# Interface mutations in an antibody Fv against a GIY-YIG nuclease family protein

Target, a GIY-YIG nuclease family protein: MKGSYILIAEIDKPKRIKIGKLGEIYFKKGYYAYVGSALNSLEKRIGRHIRKEKKIRWHIDYLLQHASIKKIFYKEGDEREECMIASKFDLNYIPKFGSSDCNCKSHLFYSKNMVSIEKIIKKIGMKEWVKN

Starting Fv (chains H: and L:, each numbered sequentially; target residues unprefixed): VH: EVQLVESGAEVKKPGSSVKVSCKASGDSFSRAAISWVRQAPGQGLEWMGGIFPLFNEINYAQKFQGRVTITADESTSTAYMELSSLRSEDTAVYYCARTPDPADVPRVQYGPFYVWGQGTTVTVSS VL: QSALTQPASVSGSLGQSVTISCTGSSSNIGKFDDVSWYQQHPGKAPNLMIYDDIRPSGVSNRFSGSKSGNTASLTISGLQAEDEADYYCSSEATSDTWVFGGGTKLTVL

Predicted starting complex, target first:
């Protein structure tokens, strides 16, 4: 399936993490919503993010070495909607995280409270990804 | 040690413009934002806007949209704030402020105001 | 009218504790976690004292910040003469904009 997705990941303690060319970034405790797209396979892309054993290639890969995925949401579609979806998040963000190929401010948003993130996702109308 | 040095005091006539400079040192200029905050005599603090040099991203407070222009010159590690169509109500001290390096403290867009310049007094009088 | 409401003044005796409140709304303090507090002595630039629950290097541990709902609080314990100053809270108003409170004059008796 093709489409867009959101990962909600938790940082359980403040951590300093090197995020590729962005350099070291201090991540406070809380929840991080990452917006991505998979124009080949949502299943393969989400499966790759869930796996701990992988070659580090993207900003999100650095973060996921230190964070745990709590929830995943998706939206089927043939078009890249990740920037439009990201624009719906009026939350604190890590500048230019995962957005080097677009004009978005970021694809990674932060809240201390997961409910704040889920309210935005509900307004967008994305479905929860259910593991088997 | 991060330091911000602002340009000197200015006396301006109504209807003119003022451009205040803010030279940063002691950190990587592009990795942190510079914000501008003013304080009229006997009054509180008022955020005007800020610039994030790495991304050339600029945001203004709605009150100042259309009158304020914020820029940065990475080669000189200097930010600028220009306020046009000056009125007597624009008489104030104008501060620049630096956000922390994102590796050291959680930083959010254009704040917190971690290191401050000493302020530039702008007096608007006829 | 400030979007964030602070008392105009508070007072306390040497060695006591005081709390300065900063009340906003669900669109600023209630939404964002990034309340910051600034101390300003007369004729000087403001100085960051607290950002969320973080104290910058060089700030005394007598200063602490907290938040409940739409109200943030700065607590200063063990009051000293040099704590007499103006105090401002600040919060995001959007993810890209900031607002200040009107300020509180602290008098140390």
């Amino acid at each position: 399936m093709k489409g867009s997705y959101i990962l909600i990941a938790e940082i359980d303690k403040p951590k300093r993490i090197k995020i590729g060319k962005l350099g070291e970034i201090y991540f406070k405790k809380g929840y991080y919503a990452y917006v991505g797209s998979a124009l080949n396979s949502l299943e393969k892309r989400i499966g790759r993010h869930i796996r701990k054993e992988k070659k580090i290639r993207w900003h999100i890969d650095y973060l996921l070495q230190h964070a745990s995925i709590k929830k995943i949401f998706y939206k089927e579609g043939d078009e890249r909607e990740e920037c439009m979806i990201a624009s719906k998040f009026d939350l604190n963000y890590i500048p230019k995280f995962g957005s080097s190929d677009c004009n978005c401010k970021s694809h990674l948003f932060y809240s201390k409270n997961m409910v704040s993130i889920e309210k935005i996702i509900k307004k967008i109308g994305m479905k929860e990804w259910v593991k088997n | 040690e991060v330091q911000l040095v602002e340009s000197g005091a200015e006396v301006k006539k109504p209807g003119s413009s003022v451009k205040v400079s803010c030279k940063a040192s002691g950190d990587s200029f592009s990795r942190a934002a510079i914000s501008w905050v003013r304080q009229a005599p006997g009054q509180g603090l008022e955020w005007m806007g800020g610039i994030f040099p790495l991304f050339n991203e600029i945001n203004y407070a709605q009150k100042f949209q259309g009158r304020v222009t914020i820029t940065a010159d990475e080669s000189t590690s200097t930010a600028y704030m220009e306020l046009s169509s000056l009125r007597s109500e624009d008489t104030a001290v104008y501060y620049c402020a630096r956000t922390p390096d994102p590796a050291d403290v959680p930083r959010v867009q254009y704040g917190p105001f971690y290191v401050w310049g000493q302020g530039t007094t702008v007096t608007v009088s006829s | 009218q400030s979007a964030l409401t602070q008392p105009a003044s508070v007072s306390g005796s040497l060695g006591q504790s005081v709390t300065i409140s900063c009340t906003g709304s669900s669109s600023n303090i209630g939404k964002f976690d990034d309340v910051s507090w600034y101390q300003q002595h007369p004729g000087k630039a403001p100085n960051l004292m607290i950002y969320d629950d973080i104290r910058p290097s060089g700030v005394s541990n007598r200063f602490s910040g907290s938040k409940s709902g739409n109200t943030a609080s700065l607590t200063i314990s063990g009051l000293q003469a040099e704590d007499e100053a103006d105090y401002y809270c600040s919060s995001e108003a959007t993810s890209d904009t900031w607002v200040f409170g009107g300020g509180t004059k602290l008098t140390v008796l």

All structures and binding outcomes here were computed, and none was measured in an assay.

## Design 1: H:Arg31Ser

The predicted verdict on H:Arg31Ser was an impaired binder. In CDR-H1, the arginine had hydrogen-bonded to the target backbone at Leu22 and Glu24. Serine was probably too short to span that gap, although the variant gave no reliable pose to inspect. The starting design remained the baseline.

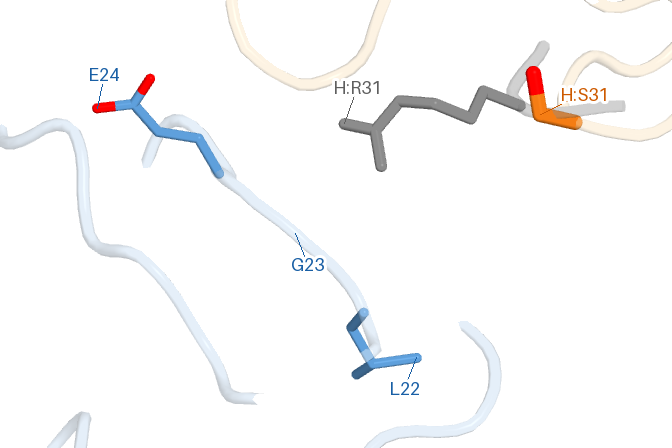
H:Arg31Ser beside Leu22, Gly23 and Glu24, with the old side chain gray, the new one orange and target residues blue. These views use one predicted model apiece and draw its polar contacts as dashes; the text counts only contacts that most of the models share.

## Design 2: H:Phe52Val and H:Gln109Val

With H:Phe52Val and H:Gln109Val, the binder was predicted to hold the target less firmly. H:Phe52 had rested against Pro95, while H:Gln109 had lain against Tyr93 and hydrogen-bonded to its backbone. Valine offers neither a broad ring nor an amide, so either loss could have mattered. The modelled placement was uncertain, and both mutations were dropped.

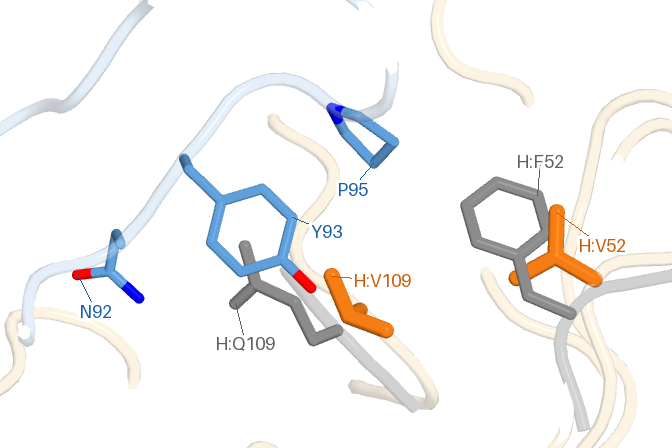
H:Phe52Val and H:Gln109Val near target Asn92, Tyr93 and Pro95.

## Design 3: H:Phe55Tyr and L:Ser95Ala

With H:Phe55Tyr and L:Ser95Ala in place, the modelled binder plausibly bound the target better. The CDR-H2 tyrosine preserved the ring's packing against Pro95 and Lys96. In CDR-L3, alanine gave up serine's side-chain hydrogen bond and packing with Asp90, but kept the backbone bond and still touched Leu91 and Tyr93. L:Lys31 gained packing against Asp90. Neither mutation could be credited alone, and the pair entered the baseline.

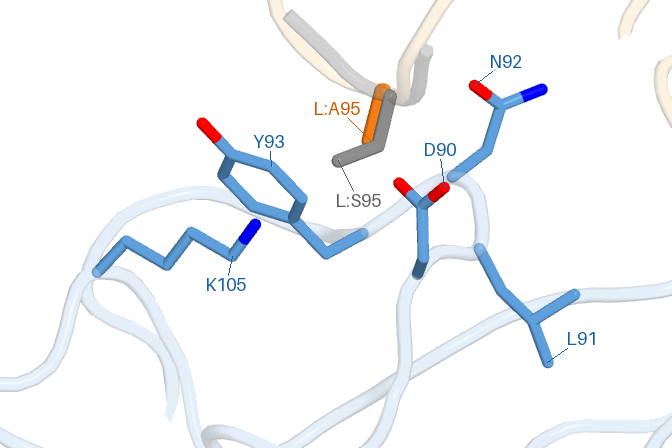
L:Ser95Ala beside target Asp90, Leu91 and Tyr93.

## Design 4: L:Asp96Phe

Relative to the baseline, L:Asp96Phe seemed to strongly disfavor predicted complex formation. This CDR-L3 aspartate had formed a salt bridge with Lys105, and had both touched and hydrogen-bonded to Tyr93. A bulky, uncharged ring cannot supply those polar interactions, which likely explained the drop. No dependable pose emerged, and aspartate stayed.

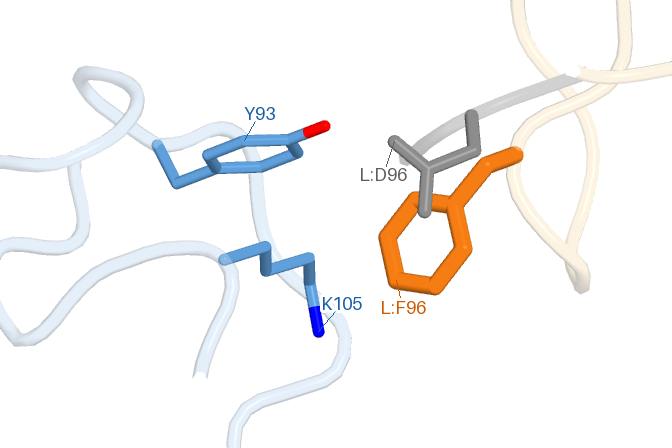
L:Asp96Phe with target Tyr93 and Lys105.

## Design 5: H:Gln109Trp and L:Asp96Val

The predicted affinity of the H:Gln109Trp and L:Asp96Val variant decreased sharply. In the baseline, H:Gln109 sat against Tyr93 and Pro95, where tryptophan may have been too large. Valine removed the carboxylate that had engaged Tyr93 and Lys105. The complex could not be placed with confidence, and neither mutation was kept.

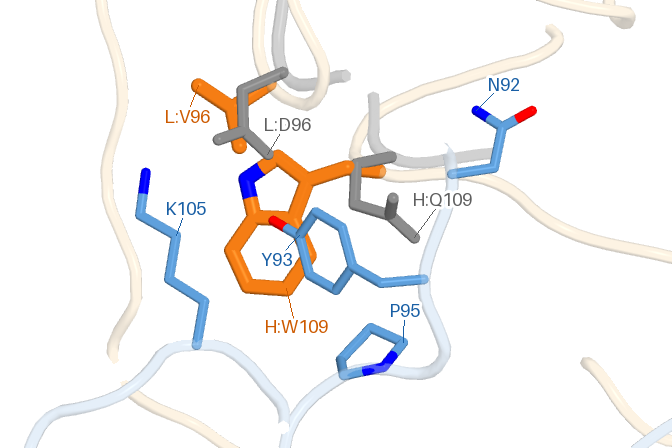
H:Gln109Trp and L:Asp96Val around target Tyr93, Pro95 and Lys105.

## Design 6: H:Arg31Ala and L:Asp96Glu

Computed binding strength with H:Arg31Ala and L:Asp96Glu seemed lower than for the baseline. Alanine could not replace arginine's hydrogen bonds to Leu22 and Glu24. Glutamate kept the charge that suited Lys105, but its extra length may have fitted poorly beside Tyr93. No trustworthy structure was available to check either idea, and the baseline stood.

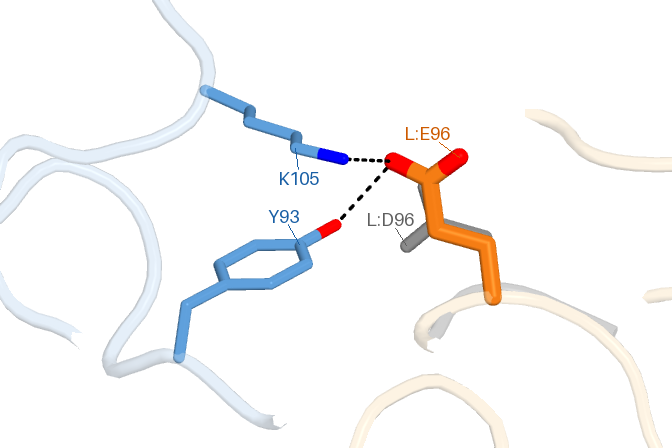
L:Asp96Glu with target Tyr93 and Lys105.

## Design 7: H:Pro106Leu

For H:Pro106Leu, the computed verdict was a severely impaired binder. This CDR-H3 proline had nestled against Tyr26 and Lys28. Leucine is also nonpolar, so the loss suggested a need for proline's compact shape or its restraint on the backbone. The variant's pose was unresolved, and proline was retained.

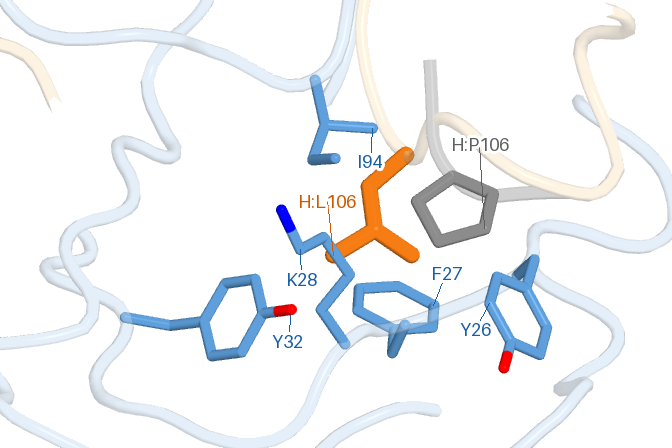
H:Pro106Leu near target Tyr26, Phe27 and Lys28.

## Design 8: H:Val105Phe and H:Arg107Phe

With H:Val105Phe and H:Arg107Phe, the binder was predicted to hold the target far more firmly. In CDR-H3, H:Arg107 had leaned on Pro95, whereas phenylalanine lay against Lys28, Asn92, Tyr93, Ile94 and Tyr110. An uncharged ring plausibly suited this partly hydrophobic patch beside a lysine. H:Phe105, like the valine, only grazed Tyr26.

Elsewhere, L:Asp52 switched its salt bridge from Lys112 to Lys28, and L:Asp33 paired with Lys112, which also came near the like-charged L:Lys67. H:Val108 left Asn92, and L:Ala95 lost its backbone bond to Asp90. Both mutations joined the baseline, their separate shares unknown.

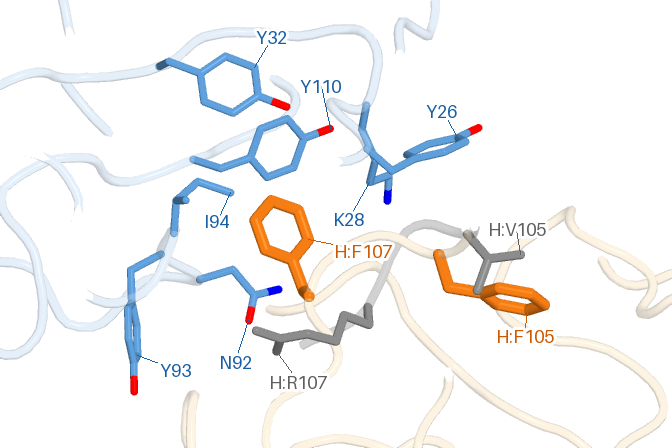
H:Val105Phe and H:Arg107Phe among target Tyr26, Lys28, Asn92, Tyr93, Ile94 and Tyr110.

## Design 9: H:Phe105Trp and L:Ile54Leu

Carrying H:Phe105Trp and L:Ile54Leu, the modelled binder plausibly bound worse. Tryptophan still only brushed Tyr26, and the CDR-L2 leucine lost isoleucine's faint contact with it. H:Phe107 shifted from Lys28, Asn92 and Tyr93 toward Pro95, perhaps costing more than was gained by new packing of H:Phe52 on Pro95 and H:Val108 on Asn92. The pair was set aside.

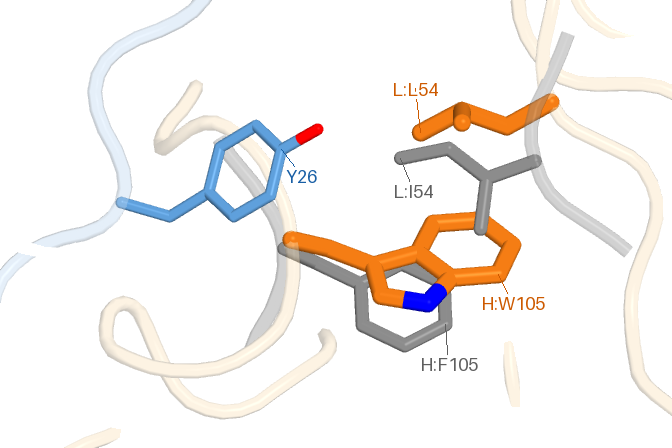
H:Phe105Trp and L:Ile54Leu near target Tyr26.

## Design 10: H:Pro106Val and H:Phe107Arg

Compared with the baseline, H:Pro106Val with H:Phe107Arg seemed to strongly disfavor the modelled complex. The mutations removed the proline against Tyr26 and Lys28, along with the ring that reached Tyr93, Ile94 and Tyr110. Loop shape and nonpolar packing may both have suffered, but no convincing pose was obtained. Neither was carried forward.

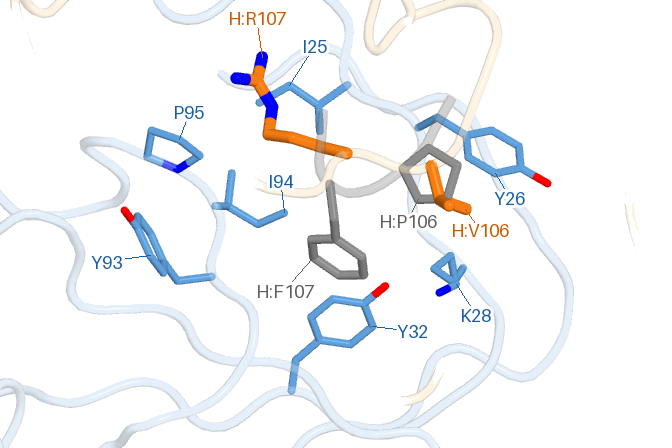
H:Pro106Val and H:Phe107Arg near target Tyr26, Lys28, Tyr93 and Ile94.

## Design 11: H:Ala103Arg and L:Ala95Met

Expected affinity decreased greatly with H:Ala103Arg and L:Ala95Met. The CDR-H3 arginine kept the backbone bond to Arg16 but lost alanine's packing against Glu24. Methionine still touched Tyr93 and added packing and a backbone bond with Asp90. Although L:Phe32 and L:Asp33 also gained contacts, H:Gln109 lost its bond to Tyr93 and its contact with Pro95, and L:Lys31 no longer packed against Asp90. Extra bulk at either site may have displaced the loops, and both alanines stayed.

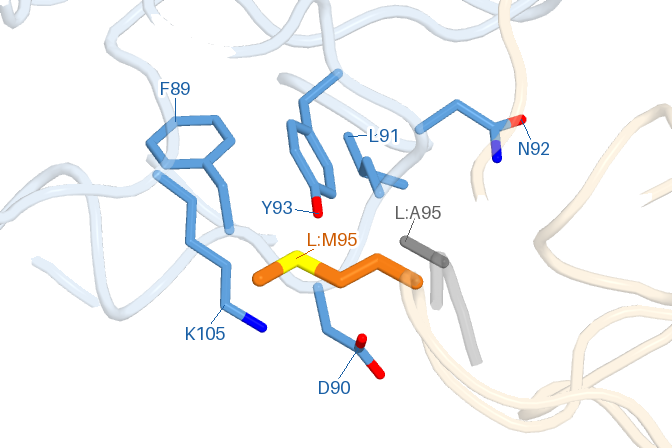
L:Ala95Met beside target Asp90, Leu91 and Tyr93.

## Design 12: H:Pro102Ile

Predicted binding strength for H:Pro102Ile seemed lower than for the baseline. The backbone hydrogen bond to Tyr26 survived, while the salt bridge to Lys112 passed from L:Asp33 to L:Asp52. The contacts did not clearly explain the decline, though proline may have helped hold CDR-H3 in shape. It was retained.

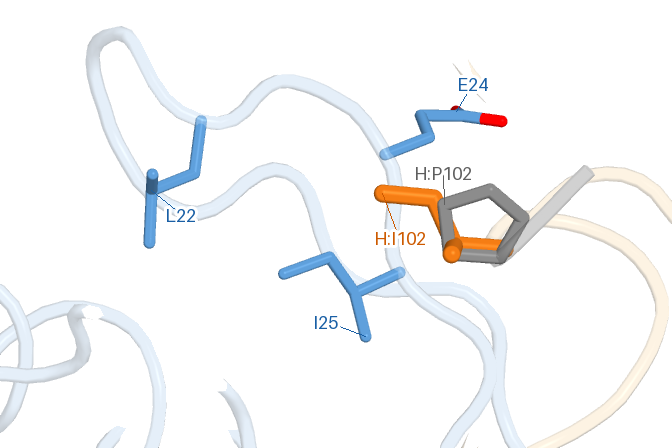
H:Pro102Ile near target Leu22, Glu24 and Ile25.

## Design 13: H:Asp104Glu and H:Gln109Asn

The prediction for H:Asp104Glu with H:Gln109Asn was an impaired binder. The longer acid lost the salt bridge to Arg16 and merely skimmed Tyr26. The shorter amide hydrogen-bonded to Tyr93, but no longer to its backbone, and lost Pro95. H:Phe107 and L:Asp34 also lost contacts with Lys28. Length apparently mattered at one or both CDR-H3 sites, and the baseline was unchanged.

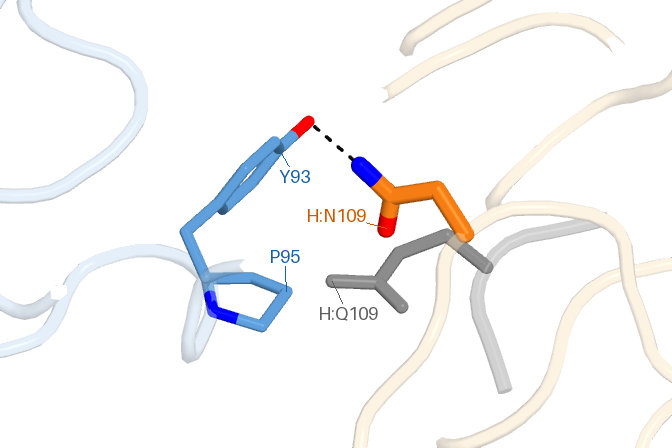
H:Gln109Asn with target Tyr93 and Pro95.

## Design 14: L:Glu92Lys

With L:Glu92Lys in place, the modelled binder plausibly bound better. Both glutamate and lysine at this CDR-L3 position hydrogen-bonded to the target's Asn92, whose amide can donate or accept. Elsewhere, L:Asp34 lost its salt bridge to Lys28, so the contacts left the gain unexplained. This design became the baseline.

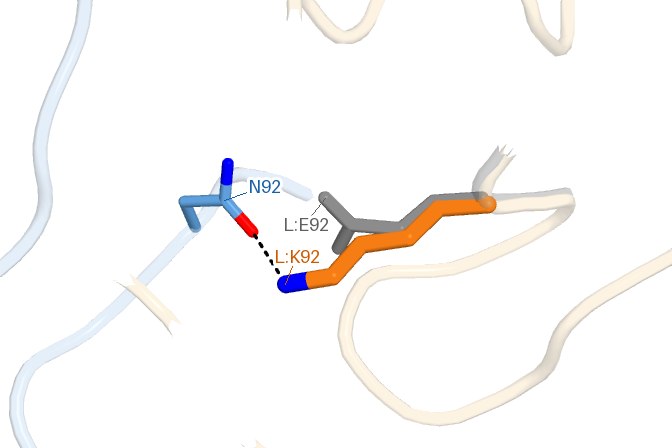
L:Glu92Lys beside target Asn92.

## Design 15: H:Tyr55His

Relative to the baseline, H:Tyr55His seemed to leave predicted complex formation about unchanged. Histidine lay against Lys96 as tyrosine had, suggesting that a smaller, more polar ring could serve at this CDR-H2 site. Tyrosine was kept.

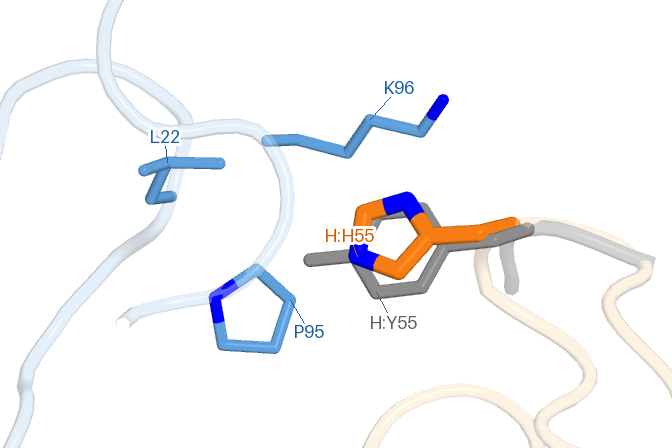
H:Tyr55His near target Leu22, Pro95 and Lys96.

## Design 16: H:Phe105Gly

The H:Phe105Gly variant's computed affinity decreased. Contact with Tyr26 was marginal before and after, but H:Phe107 again moved from Lys28, Asn92 and Tyr93 toward Pro95, as in the tryptophan-containing design. H:Phe105 may therefore have helped position its neighbor, in a way that neither flexible glycine nor a larger ring reproduced. It remained in the baseline.

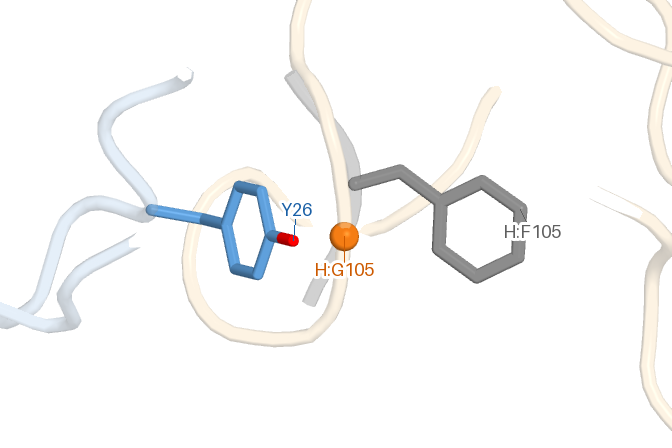
H:Phe105Gly beside target Tyr26.

## Design 17: L:Asp34Ser and L:Ile54Trp

Modelled binding strength with L:Asp34Ser and L:Ile54Trp seemed lower than for the baseline. In CDR-L1, aspartate's hydrogen bond to Asn92 dwindled to a glancing contact with serine, and L:Phe32 traded packing against Asn92 for a backbone bond. Tryptophan found no stable contact where isoleucine had brushed Tyr26. A poorer fit around Asn92 was a possible cause, though not isolated, and both mutations were dropped.

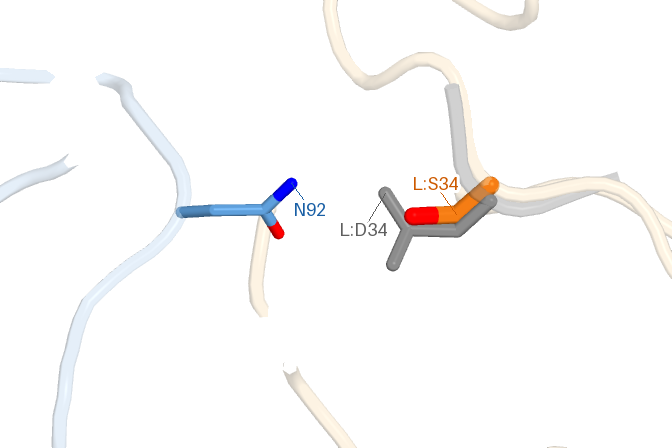
L:Asp34Ser beside target Asn92.

## Final design and what the target wants

Design 14 was the overall best, predicted to bind far better than the start. It carried H:Phe55Tyr, H:Val105Phe, H:Arg107Phe, L:Glu92Lys and L:Ser95Ala.

Final sequence: VH: EVQLVESGAEVKKPGSSVKVSCKASGDSFSRAAISWVRQAPGQGLEWMGGIFPLYNEINYAQKFQGRVTITADESTSTAYMELSSLRSEDTAVYYCARTPDPADFPFVQYGPFYVWGQGTTVTVSS VL: QSALTQPASVSGSLGQSVTISCTGSSSNIGKFDDVSWYQQHPGKAPNLMIYDDIRPSGVSNRFSGSKSGNTASLTISGLQAEDEADYYCSSKATADTWVFGGGTKLTVL

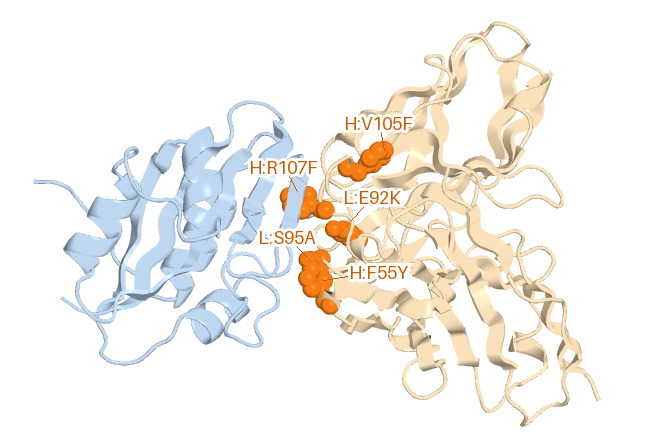
The final complex, with the target pale blue, the binder pale orange and side chains that differ from the start as orange spheres.

The predictions favored a CDR-H3 that set an aromatic ring, H:Phe107, against the patch around Tyr93, Ile94 and Tyr110, probably supported by H:Phe105. They also favored prolines at H:102 and H:106 along Tyr26. Paired mutations pointed less firmly to a small H:Ala103, an aspartate at H:104 for Arg16, and a glutamine at H:109 for the Tyr93 backbone.

Around that loop, the preferred designs used the long hydrogen-bond donor H:Arg31 for the Leu22 and Glu24 backbone, and rings at H:52 and H:55 for Pro95 and Lys96. The light chain supplied acids for target lysines, notably L:Asp96 for Lys105, while L:Lys31 paired with Asp90. Polar L:Lys92 and L:Asp34 met Asn92, and a small L:Ala95 sat by Tyr93.

The predictions argued against nonpolar residues at L:96, shortening H:Arg31, and replacing either proline or H:Phe105. Even a side chain that hardly met the target could matter to predicted binding.